# Design review of a nanobody against SdhE

A tryptophan on a helix is the landmark of this site on SdhE, an FAD assembly factor from Alphaproteobacteria. The site also takes in a hydrophobic patch between helices and a basic C-terminal tail. All structures and binding outcomes here come from computation, not measurement.

Target sequence: MENYLNKLKYRSWHRGTKEADLFLGNFFDNNFSKMTKVQLKNYEKFLIEINDSELIYIIKKEKSWPESLPKDIIRLIEEYISSEDSRRKF

Starting nanobody: EVQLVESGGGLVQPGRSLTLSCAASGFTLSGIPTGWYRQAPGKQRELVAAIGGGSTYYADSVKGRFTISRDNAKNSIYLQMNSLRPEDTALYYCAALFKGSFEFYWGQGTQVTVSS

This is the structural model for those sequences.
């Protein structure tokens, strides 16, 4: 389990794009402890299948999530992004 | 406007320490995914350390030597760099990501040079 979590953490933080690194890395670090073993495997599939450019467009609401992606992971990501308070800008 | 301003860089000898600071203005830093990136001449910009929601990340090359921290009262993040090596020579950037709008901001960088 520890080696698998370290693998997923590494892959989340090393996407190769500055935005995706910070986004997915922080998502995983804040959510891994509440994921079941099945959800962790689904997250691995998500990391393998999602393209960073596609992710950026989807988060910006310019593209829909592909049907092939694990819906439980999509729900967790949507919950994560909905927690941001837009009033933090002045 | 959203701004990030880095400071604290300089020329130091190997084995010494530096503290980098990043002051944020135009937004409240607390809870925002933030981090330090660096770019050495001829290399790609790489993530060095990050902090968000109470967790931290460090690149393997700096683990045990660098510490990221956040001071919400001063709206700032810091990078404590100990046991500096010549390969740590780079332009260091502070960055922030607004995850809900996917807006990425960074400053202009502060140079760290580690040389005998």
């Amino acid at each position: 389990m520890e080696n698998y979590l370290n693998k997923l953490k590494y892959r989340s933080w090393h996407r190769g794009t500055k935005e995706a690194d910070l986004f997915l890395g922080n998502f995983f670090d804040n959510n891994f402890s509440k994921m079941t073993k099945v959800q962790l495997k689904n997250y691995e599939k998500f990391l393998i299948e999602i393209n960073d450019s596609e992710l950026i467009y989807i988060i910006k609401k310019e593209k829909s999530w592909p049907e092939s992606l694990p819906k439980d992971i999509i729900r967790l990501i949507e919950e994560y992004i909905s927690s941001e308070d837009s009033r933090r800008k002045f | 406007e959203v701004q990030l301003v880095e400071s604290g860089g300089g020329l130091v000898q190997p084995g010494r320490s530096l503290t980098l600071s990043c002051a944020a203005s135009g937004f409240t830093l607390s809870g925002i995914p933030t981090g330090w990136y660096r770019q050495a001449p001829g290399k790609q910009r790489e993530l060095v350390a990050a902090i968000g929601g109470g967790s931290t990340y460090y690149a393997d090359s700096v683990k045990g030597r660098f510490t990221i921290s956040r001071d919400n009262a001063k709206n700032s993040i810091y990078l404590q760099m100990n046991s500096l090596r010549p390969e740590d020579t780079a332009l260091y950037y502070c960055a922030a990501l607004f995850k809900g709008s996917f807006e990425f901001y960074w400053g202009q960088g502060t140079q760290v040079t580690v040389s005998s």

Numbering is sequential along each chain. The tryptophan, target W13, starts out against binder L47, A50 and Y57. CDR3 covers the patch around target F23, and CDR1 runs along the tail, target R88 to F90. Each trial modifies the working design, the best nanobody so far, and substitutions carry forward only where stated.

## CDR3 at the hydrophobic patch and CDR1 along the tail

Trial 1 pairs K to I at position 99 with G to K at position 100, and is expected to hurt. Binder K99 lies against target F23, Y80 and I81 and hydrogen bonds to S83, while binder G100 grazes target I59 and I81. The variant cannot be placed reliably, so neither substitution can be singled out.

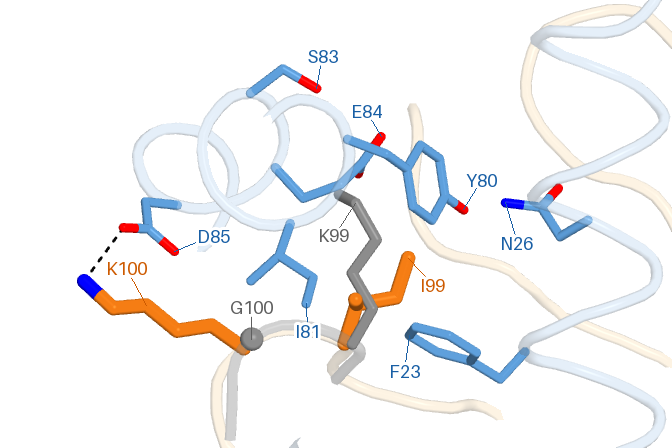
K to I at position 99 and G to K at position 100, with old side chains gray, new ones orange, and target residues including F23, Y80 and I81 blue. These views use one predicted model apiece and draw its polar contacts as dashes; the discussion ignores those that don't recur across predictions.

In trial 2, G to R at position 100 alone is expected to hurt. The arginine only skims target I81 to D85. Binder K99 and F104 gain contacts, but CDR1 loses some with the tail, including the backbone hydrogen bond from binder G26 to target F90. A long cation here may shift the binder without finding a firm partner.

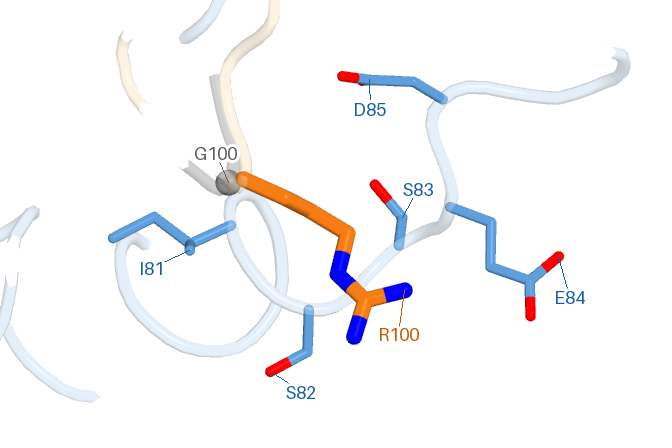
G to R at position 100, beside target I81 to D85.

Trial 3 combines F to L at position 27 with K to W at position 99, and is expected to hurt badly. Binder F27 originally rests on target K89, and the variant has no dependable placement. A rigid indole may fit poorly where the flexible lysine lay, though the lost CDR1 ring could also matter.

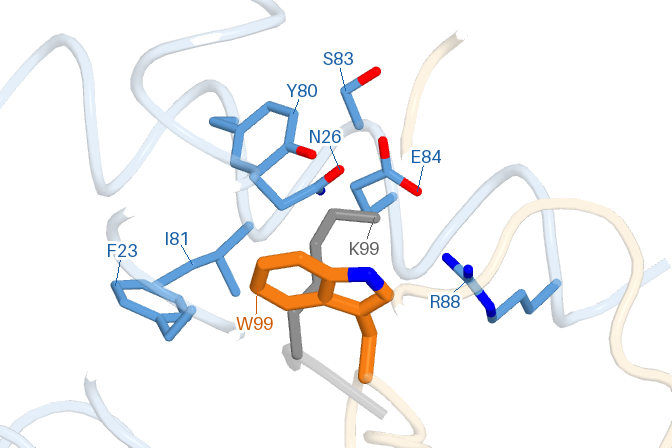
K to W at position 99, with target F23, Y80 and I81.

Changing F to Y at position 27, in trial 4, is expected to hurt. The ring that meets target K89 gains only a hydroxyl. That polar group may be hard to accommodate, but the modelled complex is too uncertain to show a cause.

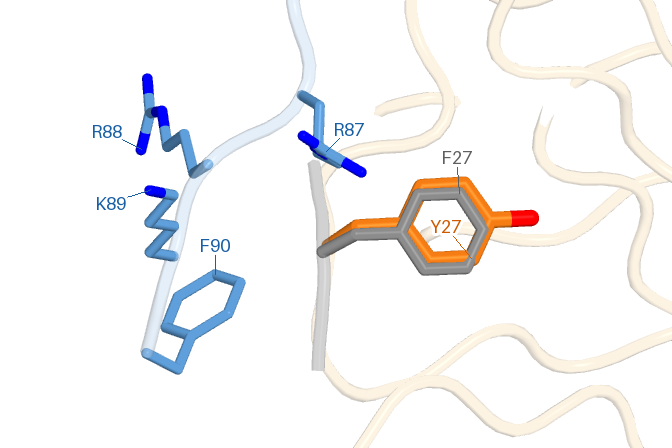
F to Y at position 27, beside target R87 to F90.

## Around the K18 to N30 stretch and the tail

Trial 5 makes G to D at position 31 and L to A at position 97, which together are expected to hurt severely. Binder G31 hardly reaches target R88, whereas binder L97 covers target L22 and F23. Alanine would plausibly leave that hydrophobic surface bare, but the new contacts are unresolved and the aspartate may share the blame.

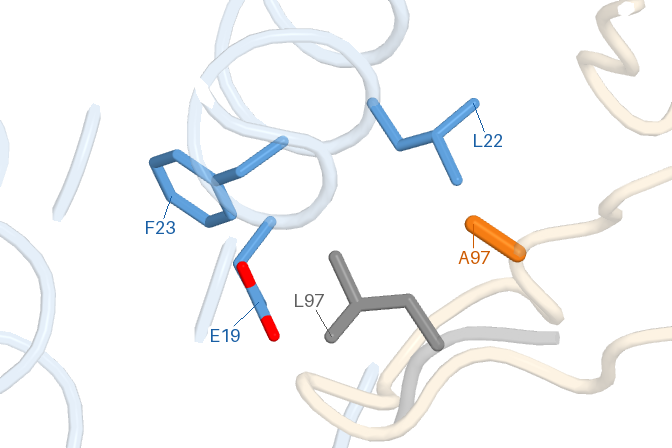
L to A at position 97, with target E19, L22 and F23.

S to Y at position 30 and F to Y at position 104, in trial 6, are expected to hurt. Beforehand, the backbone of binder S30 hydrogen bonds to target R88, and binder F104 sits against target K18 and E19. Both substitutions add bulk, so crowding is possible, though no trustworthy arrangement emerges to confirm it.

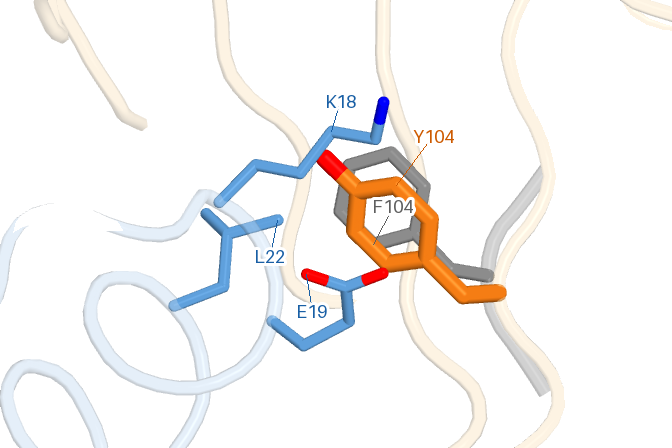
F to Y at position 104, with target K18, E19 and L22.

With G to A at position 52 and G to F at position 53, trial 7 is expected to hurt greatly. These CDR2 glycines brush target N26 and N30, respectively, and the variant's placement is uncertain. Glycine permits tight turns and close backbone approach, which side chains may obstruct.

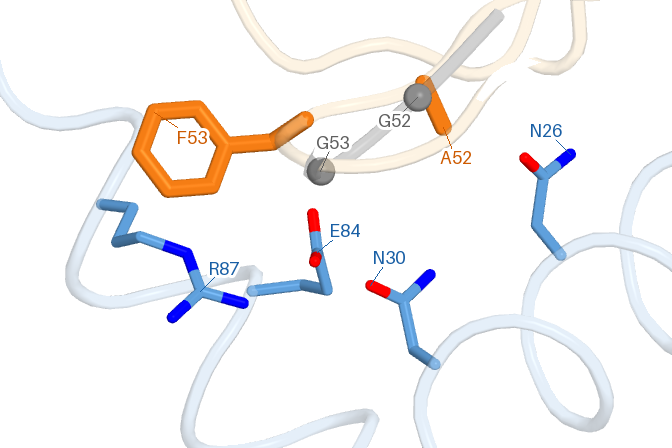
G to A at position 52 and G to F at position 53, with target N26 and N30.

Trial 8, F to S at position 98, is expected to hurt badly on its own. The CDR3 phenylalanine lies against target K89, and with serine the complex is no longer modelled reliably. The ring may support the loop's shape as well as cover the lysine's aliphatic stem, and a small polar group would do neither well.

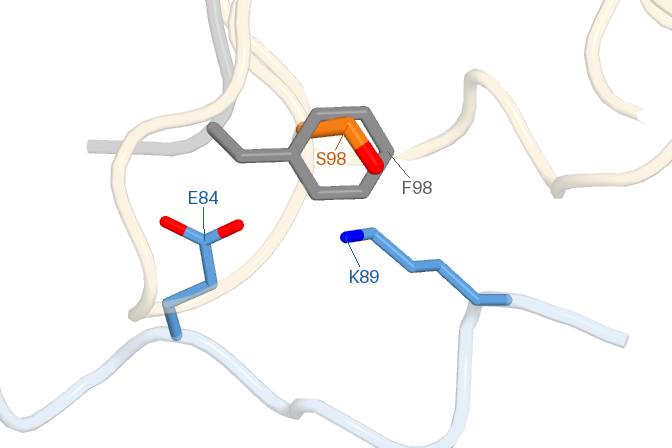
F to S at position 98, with the variant overlaid on the earlier design's pose near target E84 and K89.

In trial 9, K to I at position 99 comes with F to L at position 104, and the pair is expected to help. Binder I99 keeps target F23 and I81 and adds E84, giving up Y80 and the S83 hydrogen bond. Binder L104 retains target K18 and E19. Elsewhere, binder G52, S55 and L97 engage target N26, D29 and E19, respectively, while CDR1 loses backbone pairing with the tail. Compact aliphatic groups may seat the binder better on the helices. Since I99 also appears in trial 1, the accompanying substitution seems to matter. Both enter the working design.

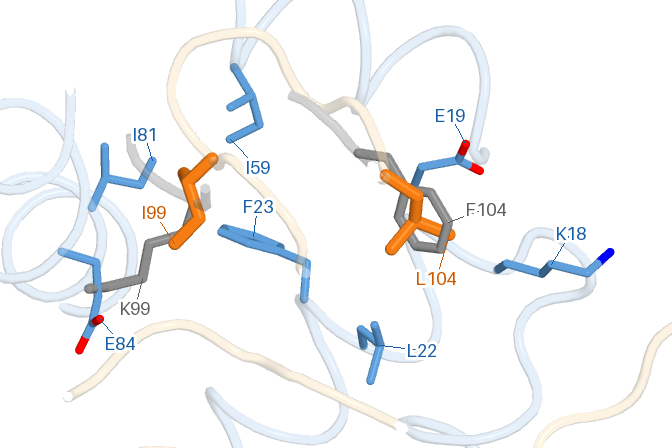
K to I at position 99 and F to L at position 104, with target K18, E19, F23 and I81.

## The rim near R88 and K60, and the patch beside it

Trial 10 brings I to R at position 32 and G to Q at position 100, and is expected to help. Binder I32 leaned on target R88, whereas the arginine only skirts target E84, R87 and R88. The glutamine just reaches target K60, and binder S55 leaves target D29. These contacts do not explain the gain. Both substitutions are kept.

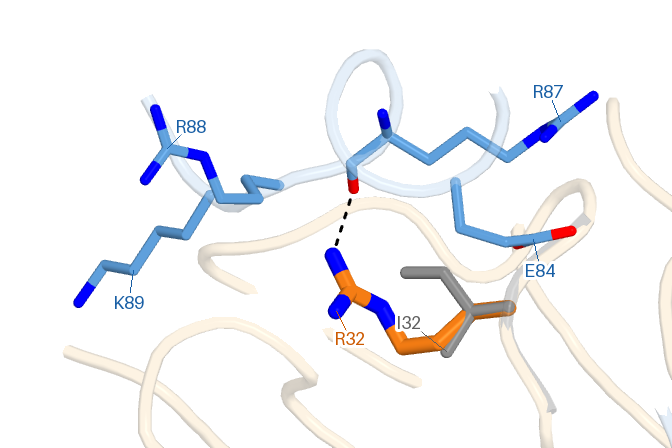
I to R at position 32, with target E84, R87 and R88.

For S to V at position 101, trial 11, the expected effect is neutral. Either side chain only grazes target K60, which suggests a peripheral position. CDR2 gains contacts with target K9 and N30, while binder P33 loses target N26. The working design retains serine.

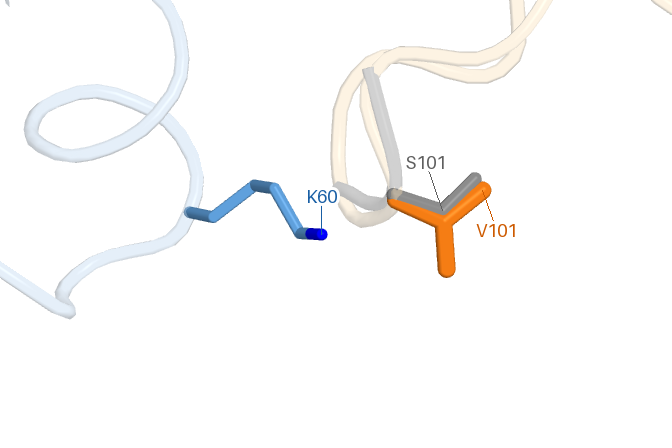
S to V at position 101, beside target K60.

F to E at position 98 and F to V at position 102, in trial 12, are expected to hurt severely. Binder F102 reaches target E19, A20, F23, L55, I56, I59 and K60. Valine loses A20, L55 and K60, and probably underfills the patch. Binder E98 meets target F90 where the phenylalanine had no stable contact, but trial 8 suggests that removing this ring is itself costly.

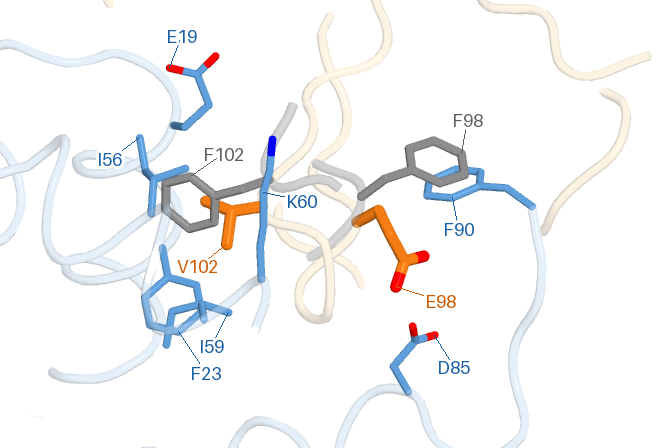
F to E at position 98 and F to V at position 102, with target F23, I56, I59 and F90.

Trial 13 joins G to E at position 31 with P to R at position 33, and is expected to hurt greatly. Binder G31 sits loosely by target E84 and R87, and binder P33 nestles against target L22 and N26. The new contacts cannot be established. Long charged residues in place of glycine and proline could reshape CDR1.

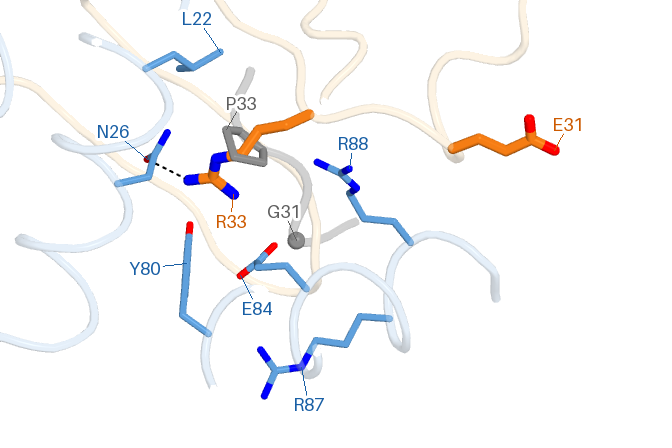
G to E at position 31 and P to R at position 33, with target L22, N26, E84 and R87.

## CDR2 at D29 and N30, with the other loops

In trial 14, S to A at position 55 and F to M at position 102 are expected to help. Where serine made only glancing contact, binder A55 rests on target D29, and the backbones of binder G54 and A55 hydrogen bond to target N30. Binder M102 loses target A20 and L55, as valine did, but still reaches K60, so length and flexibility may stand in for the ring. Binder R32 also settles against target R88. Both substitutions carry forward, with their separate effects unknown.

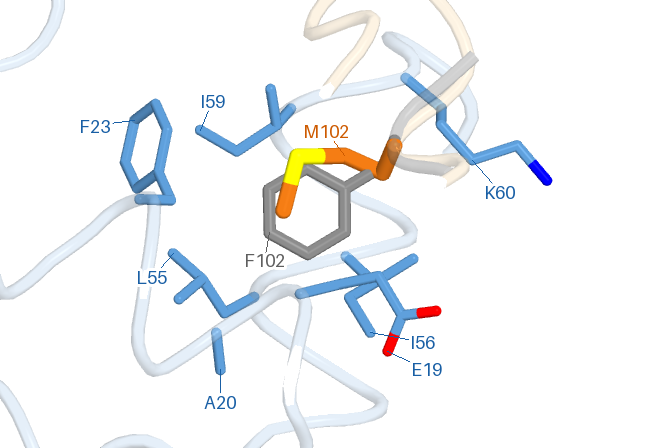
F to M at position 102, with target F23, I56, I59 and K60.

Trial 15, G to Y at position 26 with A to E at position 55, is expected to hurt badly. The tyrosine, like the glycine, hardly engages the tail. Binder E55 lies against target D29 and N30, and the backbone bonds from binder positions 54 and 55 to N30 disappear. Repulsion between the glutamate and D29 is a plausible contributor.

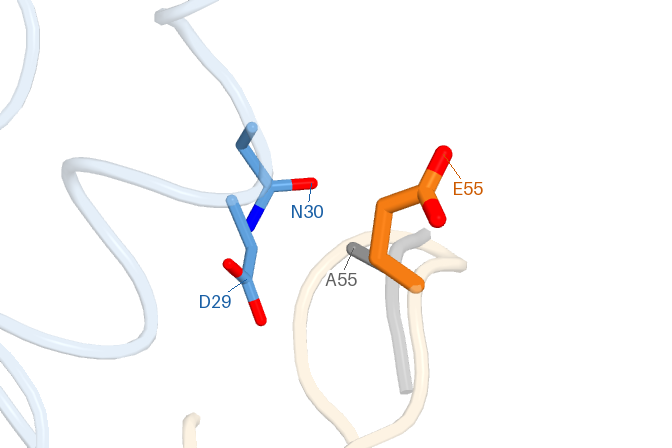
A to E at position 55, beside target D29 and N30.

## CDR1 and CDR3 near R87

R to N at position 32, alone in trial 16, is expected to help. Binder R32 holds its positive charge close to target R88, whereas the neutral asparagine rests against target R87. Binder G26 regains its backbone bond with target F90, and binder V2 and F27 meet target K89. Relieving the repulsion probably lets the tail lie along CDR1. The working design takes the asparagine.

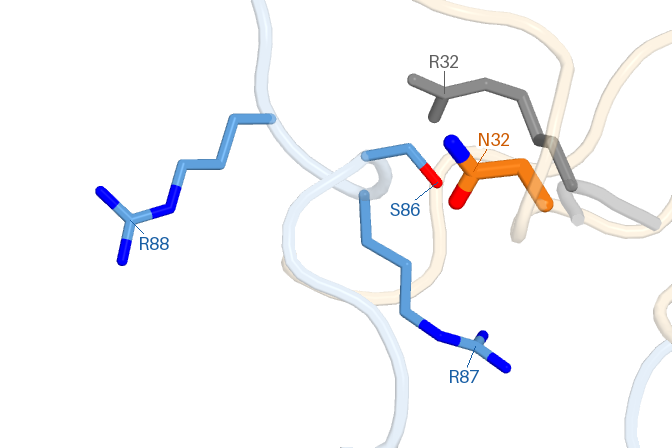
R to N at position 32, with target S86, R87 and R88.

Trial 17 couples G to I at position 26 with I to G at position 99, and is expected to hurt severely. Glycine removes the side chain that contacts target F23, Y80, I81 and R87, while a branched residue at binder position 26 may strain the backbone pairing with target F90. Without a credible model of the complex, both remain inferences.

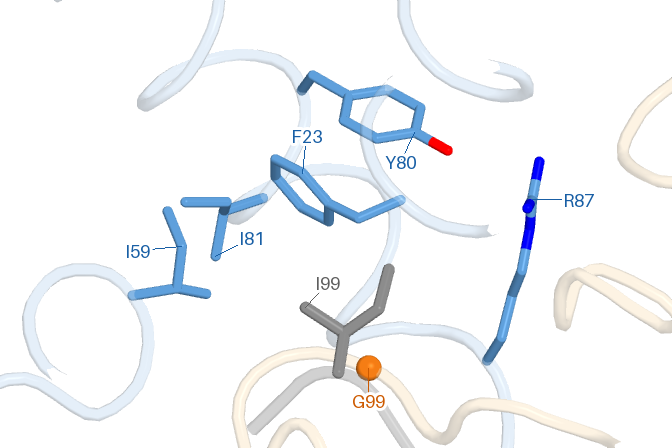
I to G at position 99, with target F23, Y80, I81 and R87.

## The whole interface

The best design is the one from trial 16, predicted to be far better than the start, with a confidently modelled interface. It carries N32, A55, I99, Q100, M102 and L104.

Final nanobody: EVQLVESGGGLVQPGRSLTLSCAASGFTLSGNPTGWYRQAPGKQRELVAAIGGGATYYADSVKGRFTISRDNAKNSIYLQMNSLRPEDTALYYCAALFIQSMELYWGQGTQVTVSS

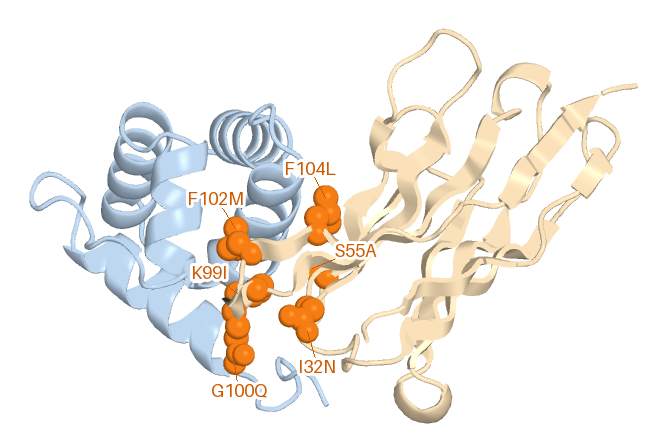
The final complex, with the target pale blue, the binder pale orange and side chains that differ from the start as orange spheres.

The predictions favor a CDR3 with medium-sized hydrophobic side chains: binder L97, I99 and M102 around target F23, and binder L104 against target K18 and E19. Variants that shrink positions 97, 99 or 102 to alanine, glycine or valine, respectively, or put tryptophan at 99, fare much worse, although each carries a second substitution.

At the basic tail, they favor phenylalanine at binder positions 27 and 98 and neutral asparagine over arginine at 32, each supported by a single substitution. Binder G26 pairs with the backbone of target F90, and binder E103, never varied, forms a salt bridge with target K89.

Along target N26 to N30, they favor keeping binder P33 and a CDR2 of small residues, with glycines at 52 to 54 and alanine at 55, whose backbone can reach the asparagines. Binder L47, A50 and Y57 cover target W13, with alternatives untested. The predictions argue against a positive charge at binder position 100 and, on paired evidence only, against acids at 31 and 55 or bulk at 26.